The target was an ArsC/Spx/MgsR family protein from Alphaproteobacteria.

Target sequence: MALTLWHNPRCSKSRAAMKLLDDRGAAYSTRLYLKEPPSAEEVMGLANRIGRPVSEIVRTKEKAYGELGLAAADDAALALAIAENPILLERPILDDGVRAVIGRPPENIIALL

Starting minibinder: GEYERKARFLESEFKRLLPEGNPAKTAVFLRLLRRFAKRNYKRFRRYRKKGDSRASYYRFRSRFFGRYYRRFKRKLQ

The two are predicted to dock like this:
Amino acid sequence: MALTLWHNPRCSKSRAAMKLLDDRGAAYSTRLYLKEPPSAEEVMGLANRIGRPVSEIVRTKEKAYGELGLAAADDAALALAIAENPILLERPILDDGVRAVIGRPPENIIALL
Amino acid sequence: GEYERKARFLESEFKRLLPEGNPAKTAVFLRLLRRFAKRNYKRFRRYRKKGDSRASYYRFRSRFFGRYYRRFKRKLQ
């Protein structure tokens, strides 16, 4: 199974997750989601592989969250908002195409190794 | 393509919201479409002012979200 790290290089926890993978000798690819935004369908799939609603993979403290009024949004609307504002996506996420794990703390990603 | 999939996603979400009478969720969805159209229109104007070829991309996106916003809003009348 191919591992993908959903990565923001400016996020310390995302960098820590990457280091964890490198230290373990894991083979993975990197999805720089701020430069290559997910589609709404990809966000829905990611939430499903994590086993949590989209509301639990959105960064609610981002300015865009309040500005777009996302507190009342359902999962599909949140996924659309993340697709159009990828800064809203929680990170890091390790994804093997079957399951995914939010790396907060970064060590949680070990569950997929 | 990408915009065909995006259109199907929007249609599916609106169809799901329409009969259930959750006006708050419907209002949020329409507001998102309106705001995306406006944000892309602002970007279009900025790039057009610079003579940057990216202007046409943002004009297309603005018209895309605007069209679906207006279509869905009409169906609520």
């Amino acid at each position: 199974m191919a591992l993908t790290l959903w990565h923001n290089p400016r996020c310390s926890k995302s960098r820590a997750a990457m280091k964890l993978l490198d230290d373990r000798g894991a083979a993975y690819s990197t999805r720089l989601y701020l430069k290559e935004p997910p589609s709404a369908e990809e966000v829905m799939g990611l939430a499903n592989r994590i086993g949590r609603p989209v509301s639990e993979i959105v960064r609610t403290k981002e300015k865009a969250y309040g500005e777009l009024g996302l507190a009342a949004a359902d999962d599909a609307a949140l996924a659309l908002a993340i697709a159009e504002n990828p800064i809203l996506l929680e990170r890091p996420i390790l994804d093997d195409g079957v399951r995914a794990v939010i790396g907060r703390p970064p060590e949680n990603i070990i569950a997929l190794l | 393509g990408e915009y065909e999939r995006k259109a199907r996603f929007l249609e599916s979400e609106f169809k799901r919201l329409l009969p259930e009478g959750n006006p708050a969720k419907t209002a949020v969805f329409l507001r998102l479409l309106r705001r995306f159209a406006k944000r892309n229109y602002k970007r279009f104007r900025r790039y057009r002012k610079k003579g940057d070829s990216r202007a046409s991309y943002y004009r297309f996106r603005s018209r895309f979200f605007g069209r679906y916003y207006r279509r869905f809003k009409r169906k609520l009348q």

All structures and effects on binding were computed, and none was tested experimentally.

With Arg39Gln/Asn40Gln in helix 2, the binder was predicted to grip the target about as tightly as the starting design. Gln39 preserved the arginine's hydrogen bond to target Asn85, and Gln40 added one to target Glu84. These neutral amides fitted the polar patch without an evident advantage, and the starting design was retained.

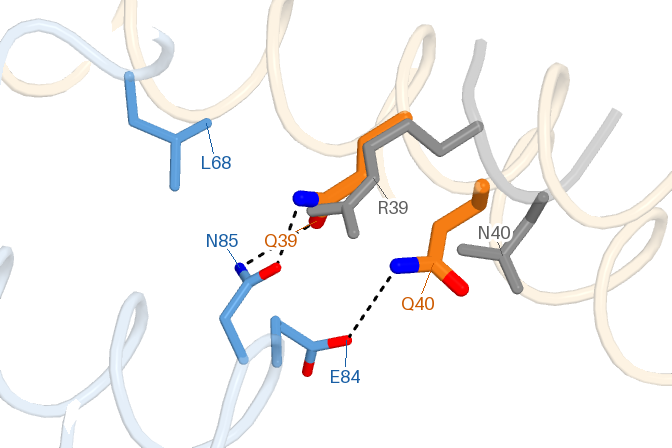
Arg39Gln/Asn40Gln near target Leu68, Glu84 and Asn85, with old side chains in gray, new ones in orange and target residues in blue. These views use one predicted model apiece and draw its polar contacts as dashes; the text counts only contacts that most of the models share.

Phe9Tyr/Arg39Lys had essentially no effect on predicted binding and was not kept. In helix 1, Phe9 had rested against target Ala40, Glu41, Met44 and Ala76. Tyrosine gave up Met44 but hydrogen-bonded to the Ala76 backbone, suggesting that either ring suited the site. Lys39 still bonded to target Asn85.

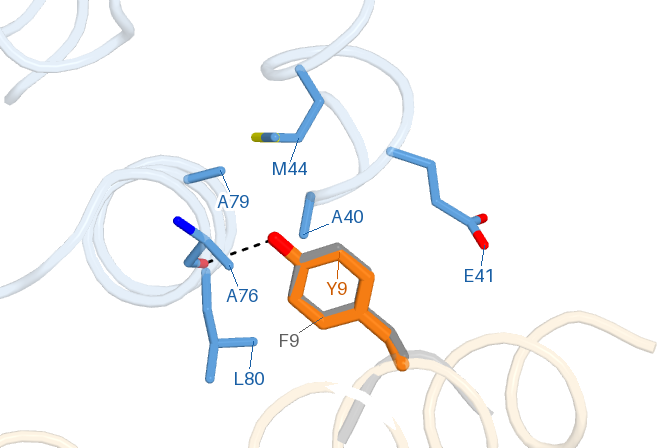
Phe9Tyr with target Ala40, Glu41, Met44, Ala76, Ala79 and Leu80.

The Arg5Tyr/Leu10Met mutant sharply reduced predicted affinity and was discarded. Both helix 1 positions lost touch with the target, where Arg5 had grazed Glu41 and Leu10 had packed against Leu80. The binder shifted, breaking its Lys6 salt bridge to target Glu84 and pulling its Phe9 away from target Ala40 and Glu41. Neither swap could be blamed individually.

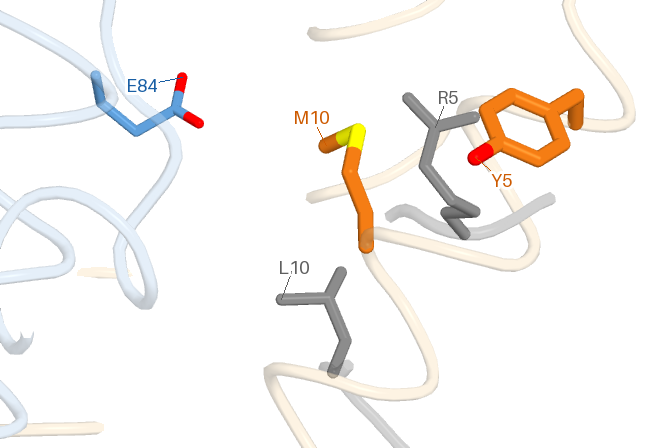
Arg5Tyr/Leu10Met near target Glu84, with the old binder overlaid on the new pose.

For Arg16His/Val28Leu, modeled binding deteriorated, and the starting design stayed. Leu28 in helix 2 covered target Ala72 and Ala73 as valine had. In helix 1, the shorter, mostly uncharged His16 lost arginine's salt bridge to target Asp74, a possible cause of the decline.

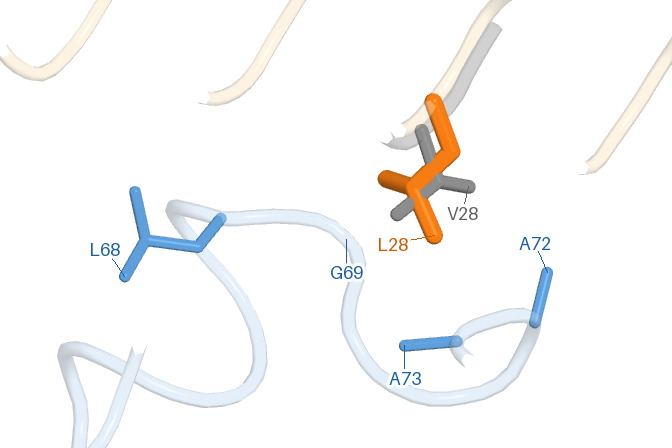
Val28Leu with target Leu68, Gly69, Ala72 and Ala73.

With Lys6Gly/Phe9Ala/Leu33Tyr/Phe36Ile, the binder was expected to hold the target far more loosely. The mutant had no reliable bound arrangement and was dropped. It removed the lysine that paired with target Glu84, the ring beside target Met44 and the ring on target Leu68 and Leu80, while enlarging a residue at the edge of Leu80. The combined disruption was probably too great.

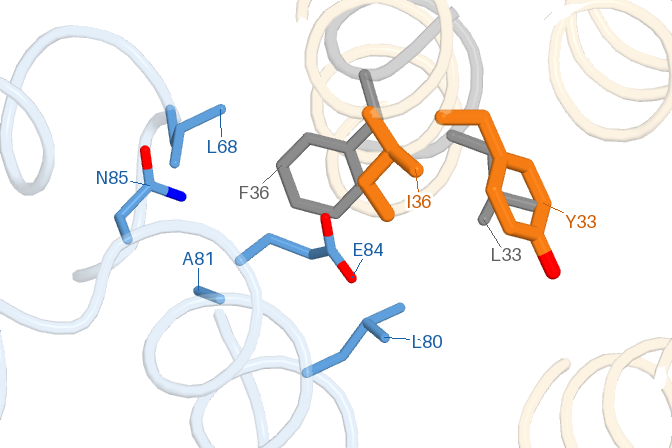
Leu33Tyr/Phe36Ile with target Leu68, Leu80, Ala81, Glu84 and Asn85.

Phe36Leu/Ser56Ala improved predicted binding and became the best design so far. Leu36 in helix 2 met the same target residues as phenylalanine (Leu68, Leu80 and Glu84), while binder Leu32 moved from target Leu70 toward Leu80. A smaller aliphatic side chain may have nested better among these leucines. Position 56 in helix 3 made no lasting contact, but alanine could have stabilized the helix, so the credit remained unassigned.

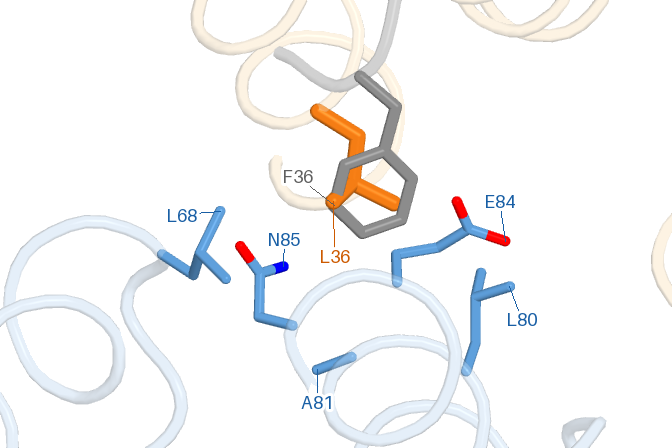
Phe36Leu with target Leu68, Leu80, Ala81, Glu84 and Asn85.

The Lys25Ile/Leu32Lys mutant in helix 2 greatly reduced computed affinity, yielded no trustworthy complex and was rejected. Lys25 had only brushed target Asp74, whereas Leu32 had sat among target Leu68, Ala77, Leu80 and Ala81. Putting a charge into that nonpolar patch was the likelier problem.

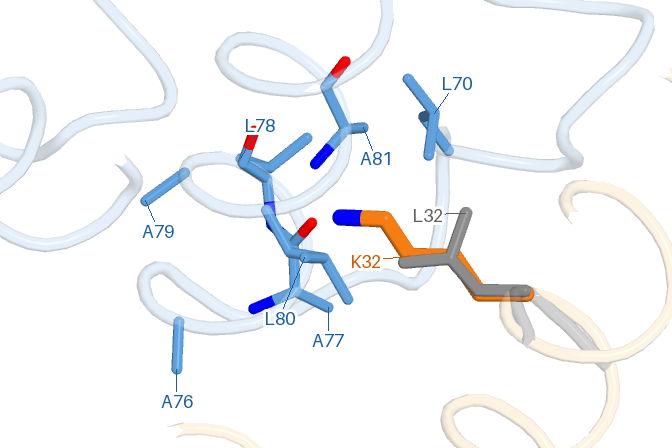
Leu32Lys overlaid on the earlier pose, with target Leu70 and Ala76 through Ala81.

For Leu17Met/Phe65Ser, predicted binding remained about the same, and neither swap was adopted. Met17 lost a marginal contact with target Asp74, and Ser65 in helix 3 no longer leaned on target Glu84. Binder Lys6 and Phe29 picked up packing against target Leu80, perhaps compensating.

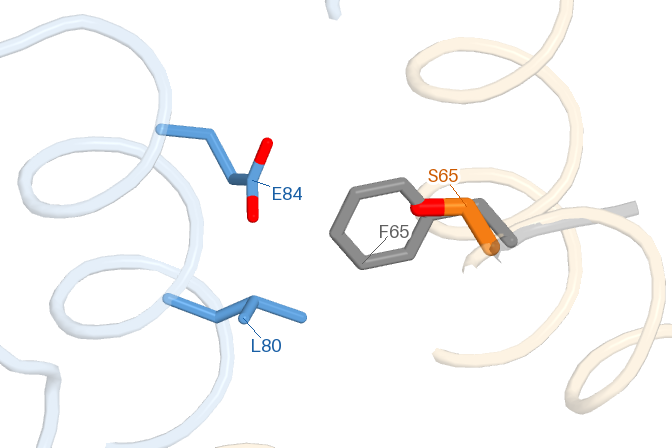
Phe65Ser with target Leu80 and Glu84.

With Arg16Glu/Leu17Ile, the modeled grip was looser than that of the best design so far, which stayed in place. Neither new residue held a contact with the target. Glu16 replaced the salt bridge to target Asp74 with a like charge, and Ile17 lost leucine's faint touch there. As with His16, losing the charge pair was a plausible explanation.

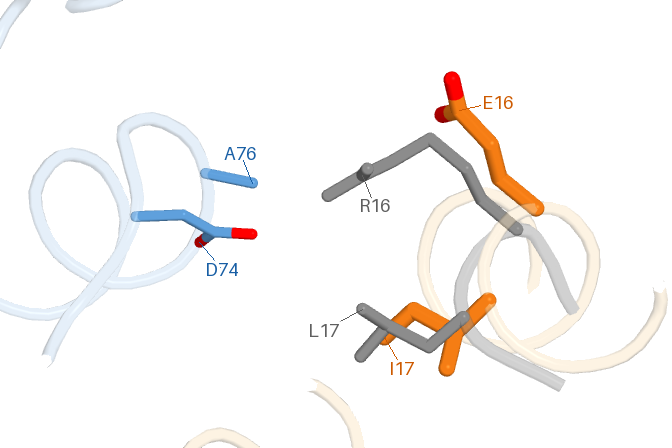
Arg16Glu/Leu17Ile with target Asp74 and Ala76.

Arg5Tyr/Phe9Ile/Glu13Asp/Leu33Tyr severely weakened predicted binding and was set aside. No dependable placement emerged, so new contacts could not be read. The three helix 1 swaps altered residues that had lain along target Ala40, Glu41 and Ala76, and may together have unseated that helix. Tyr33 also added bulk near target Leu80.

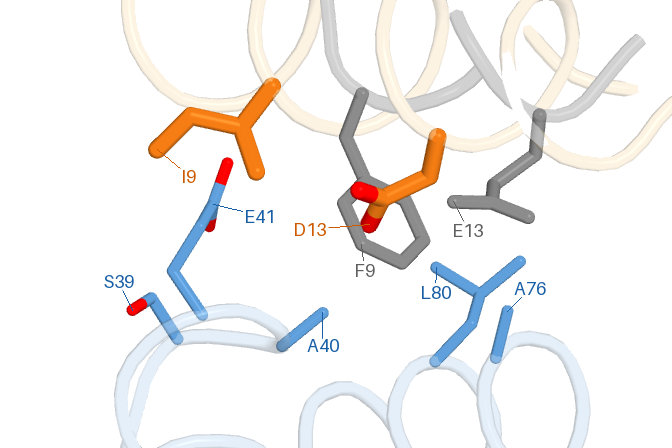
Phe9Ile/Glu13Asp overlaid on the earlier pose, with target Ser39, Ala40, Glu41, Ala76 and Leu80.

The Glu13His/Arg54Ala mutant enhanced predicted affinity and was carried forward. His13 in helix 1 kept the packing on target Ala76 and added a hydrogen bond to target Asp74. A donor plausibly suited this acidic neighbor better than glutamate did, although the swap was not tested alone. Position 54 in helix 3 had no persistent target contact before or after.

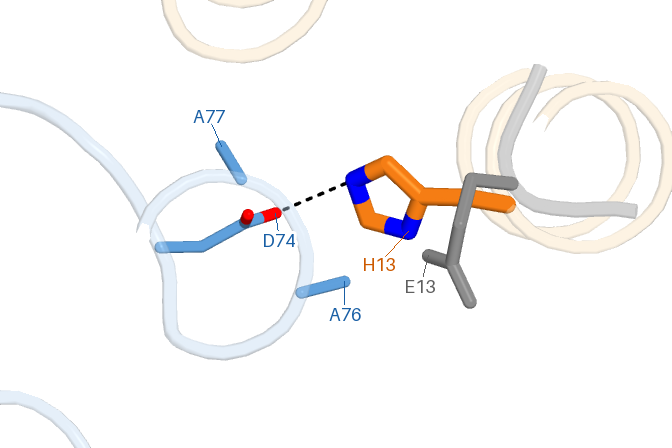
Glu13His with target Asp74, Ala76 and Ala77.

For Leu10Ile/Lys15Arg/Leu18Val/Arg39Gln, computed binding improved again, making this the best design so far. Ile10 stayed on target Leu80, and positions 15 and 18 remained off the interface. Gln39 kept the hydrogen bond to target Asn85 but surrendered a salt bridge that arginine had formed with target Glu67. Binder Phe29 gained packing on target Ala77, yet the contacts did not clearly explain the improvement.

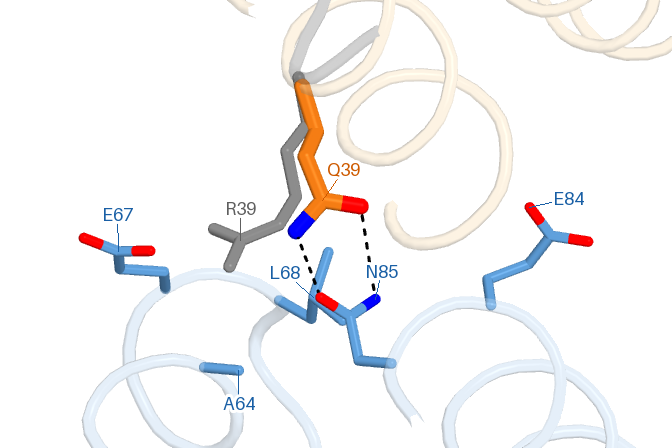
Arg39Gln with target Ala64, Glu67, Leu68, Glu84 and Asn85.

With Lys25Gly/Arg61Lys, the binder was expected to hold about as tightly as the best design so far, and the mutant was not kept. Lys61 in helix 3 maintained the salt bridge to target Glu84, so either positive residue seemed to serve. Gly25 lost only a glancing contact with target Asp74, which supported the earlier suspicion of Leu32Lys.

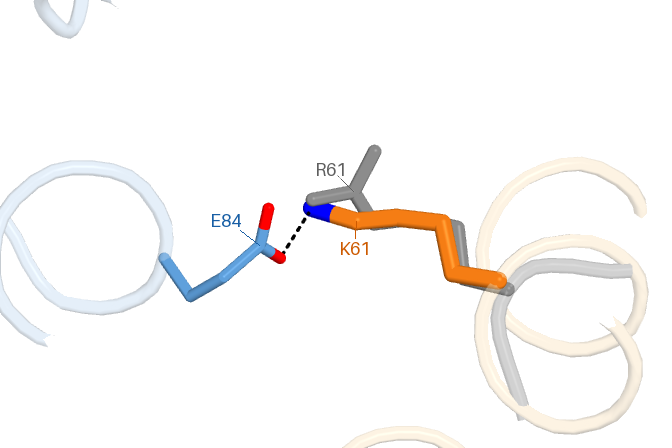
Arg61Lys with target Glu84.

Ile10Met/His13Glu/Pro19Ala/Tyr68Gln made little difference to predicted binding and was not adopted. Met10 packed on target Leu80, so methionine could fit there after all. Glu13 traded the hydrogen bond to target Asp74 for a like-charge approach, perhaps offset by binder Arg16 regaining its salt bridge to that residue. Positions 19 and 68 of the binder stayed clear of the target.

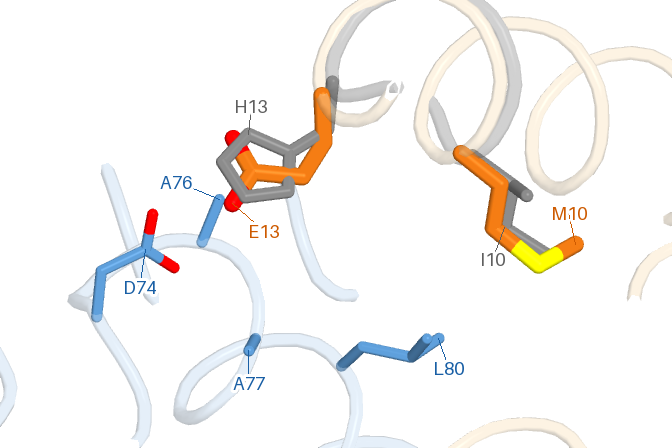
Ile10Met/His13Glu with target Asp74, Ala76, Ala77 and Leu80.

The Phe9Ile/Arg31His mutant greatly reduced modeled affinity and was discarded. Ile9 still met target Ala40 and Glu41 but no longer reached Met44 or Ala76, apparently unable to span the site as a ring did. In helix 2, His31 lost arginine's hydrogen bond to the backbone of target Gly69, and binder Arg35 lost its bond to the backbone of target Glu67. Both regions may have contributed.

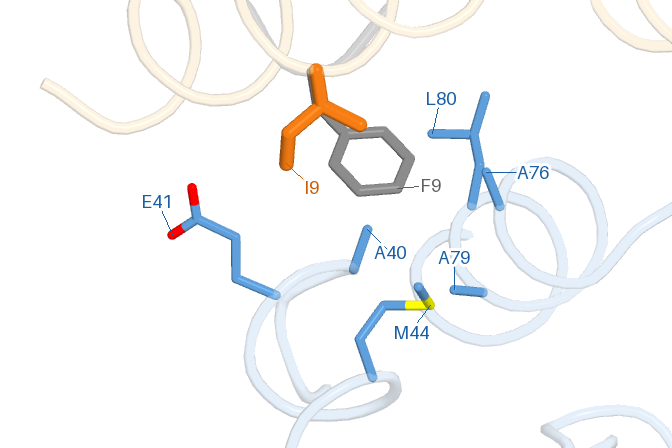
Phe9Ile with target Ala40, Glu41, Met44, Ala76, Ala79 and Leu80.

For Arg5Lys/His13Leu/Arg35Leu/Leu36Tyr, predicted binding deteriorated steeply, and the mutant was rejected. Lys5 remained peripheral, near target Glu41. Leu13 and Leu35 still packed against the target but could not hydrogen-bond to its Asp74 and Glu67 backbone, respectively. Tyr36 lost target Leu68, and binder Gln39 let go of target Asn85. Lost hydrogen bonds and a larger, more polar residue at 36 could each have mattered.

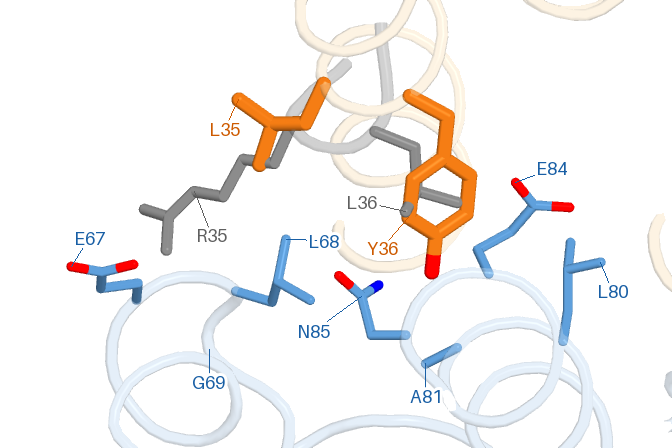
Arg35Leu/Leu36Tyr with target Glu67, Leu68, Gly69, Leu80, Ala81, Glu84 and Asn85.

The best design overall carried Leu10Ile/Glu13His/Lys15Arg/Leu18Val/Phe36Leu/Arg39Gln/Arg54Ala/Ser56Ala. It was predicted to bind far better than the starting design, with a confidently modeled interface.

Final sequence: GEYERKARFIESHFRRLVPEGNPAKTAVFLRLLRRLAKQNYKRFRRYRKKGDSAAAYYRFRSRFFGRYYRRFKRKLQ

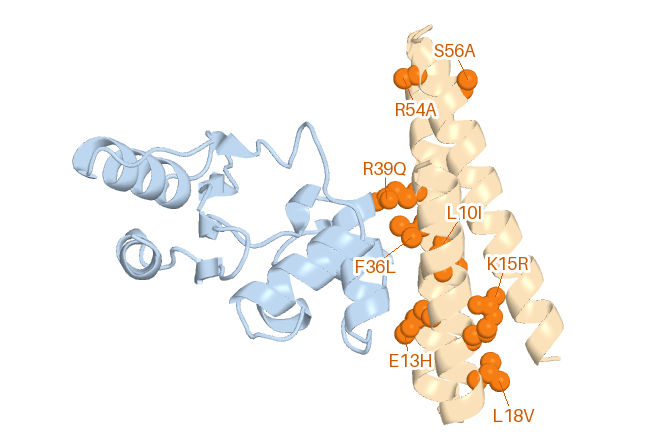
The final complex, with the target in pale blue, the binder in pale orange and side chains that differ from the start as orange spheres.

The predictions favored a nonpolar center on the binder. This meant an aromatic ring at 9 against target Ala40, Glu41, Met44 and Ala76, an aliphatic residue at 10 on target Leu80, and leucines at 32 and 36 across target Leu68 and Leu80. Binder Val28 and Phe29 extended this surface over target Ala72, Ala73 and Ala77.

Around that center, they favored positive residues at 6 and 61 for target Glu84, and histidine at 13 or arginine at 16 for target Asp74. Binder Arg31 and Arg35 supplied hydrogen bonds to the target backbone at Gly69 and Glu67, while Gln39 and Arg43 engaged target Asn85.

The swaps to avoid, with the caveat that each was seen only in combination, were a nonaromatic residue at 9, a charge at 32, tyrosine at 36, and replacement of the arginines at 16, 31 or 35.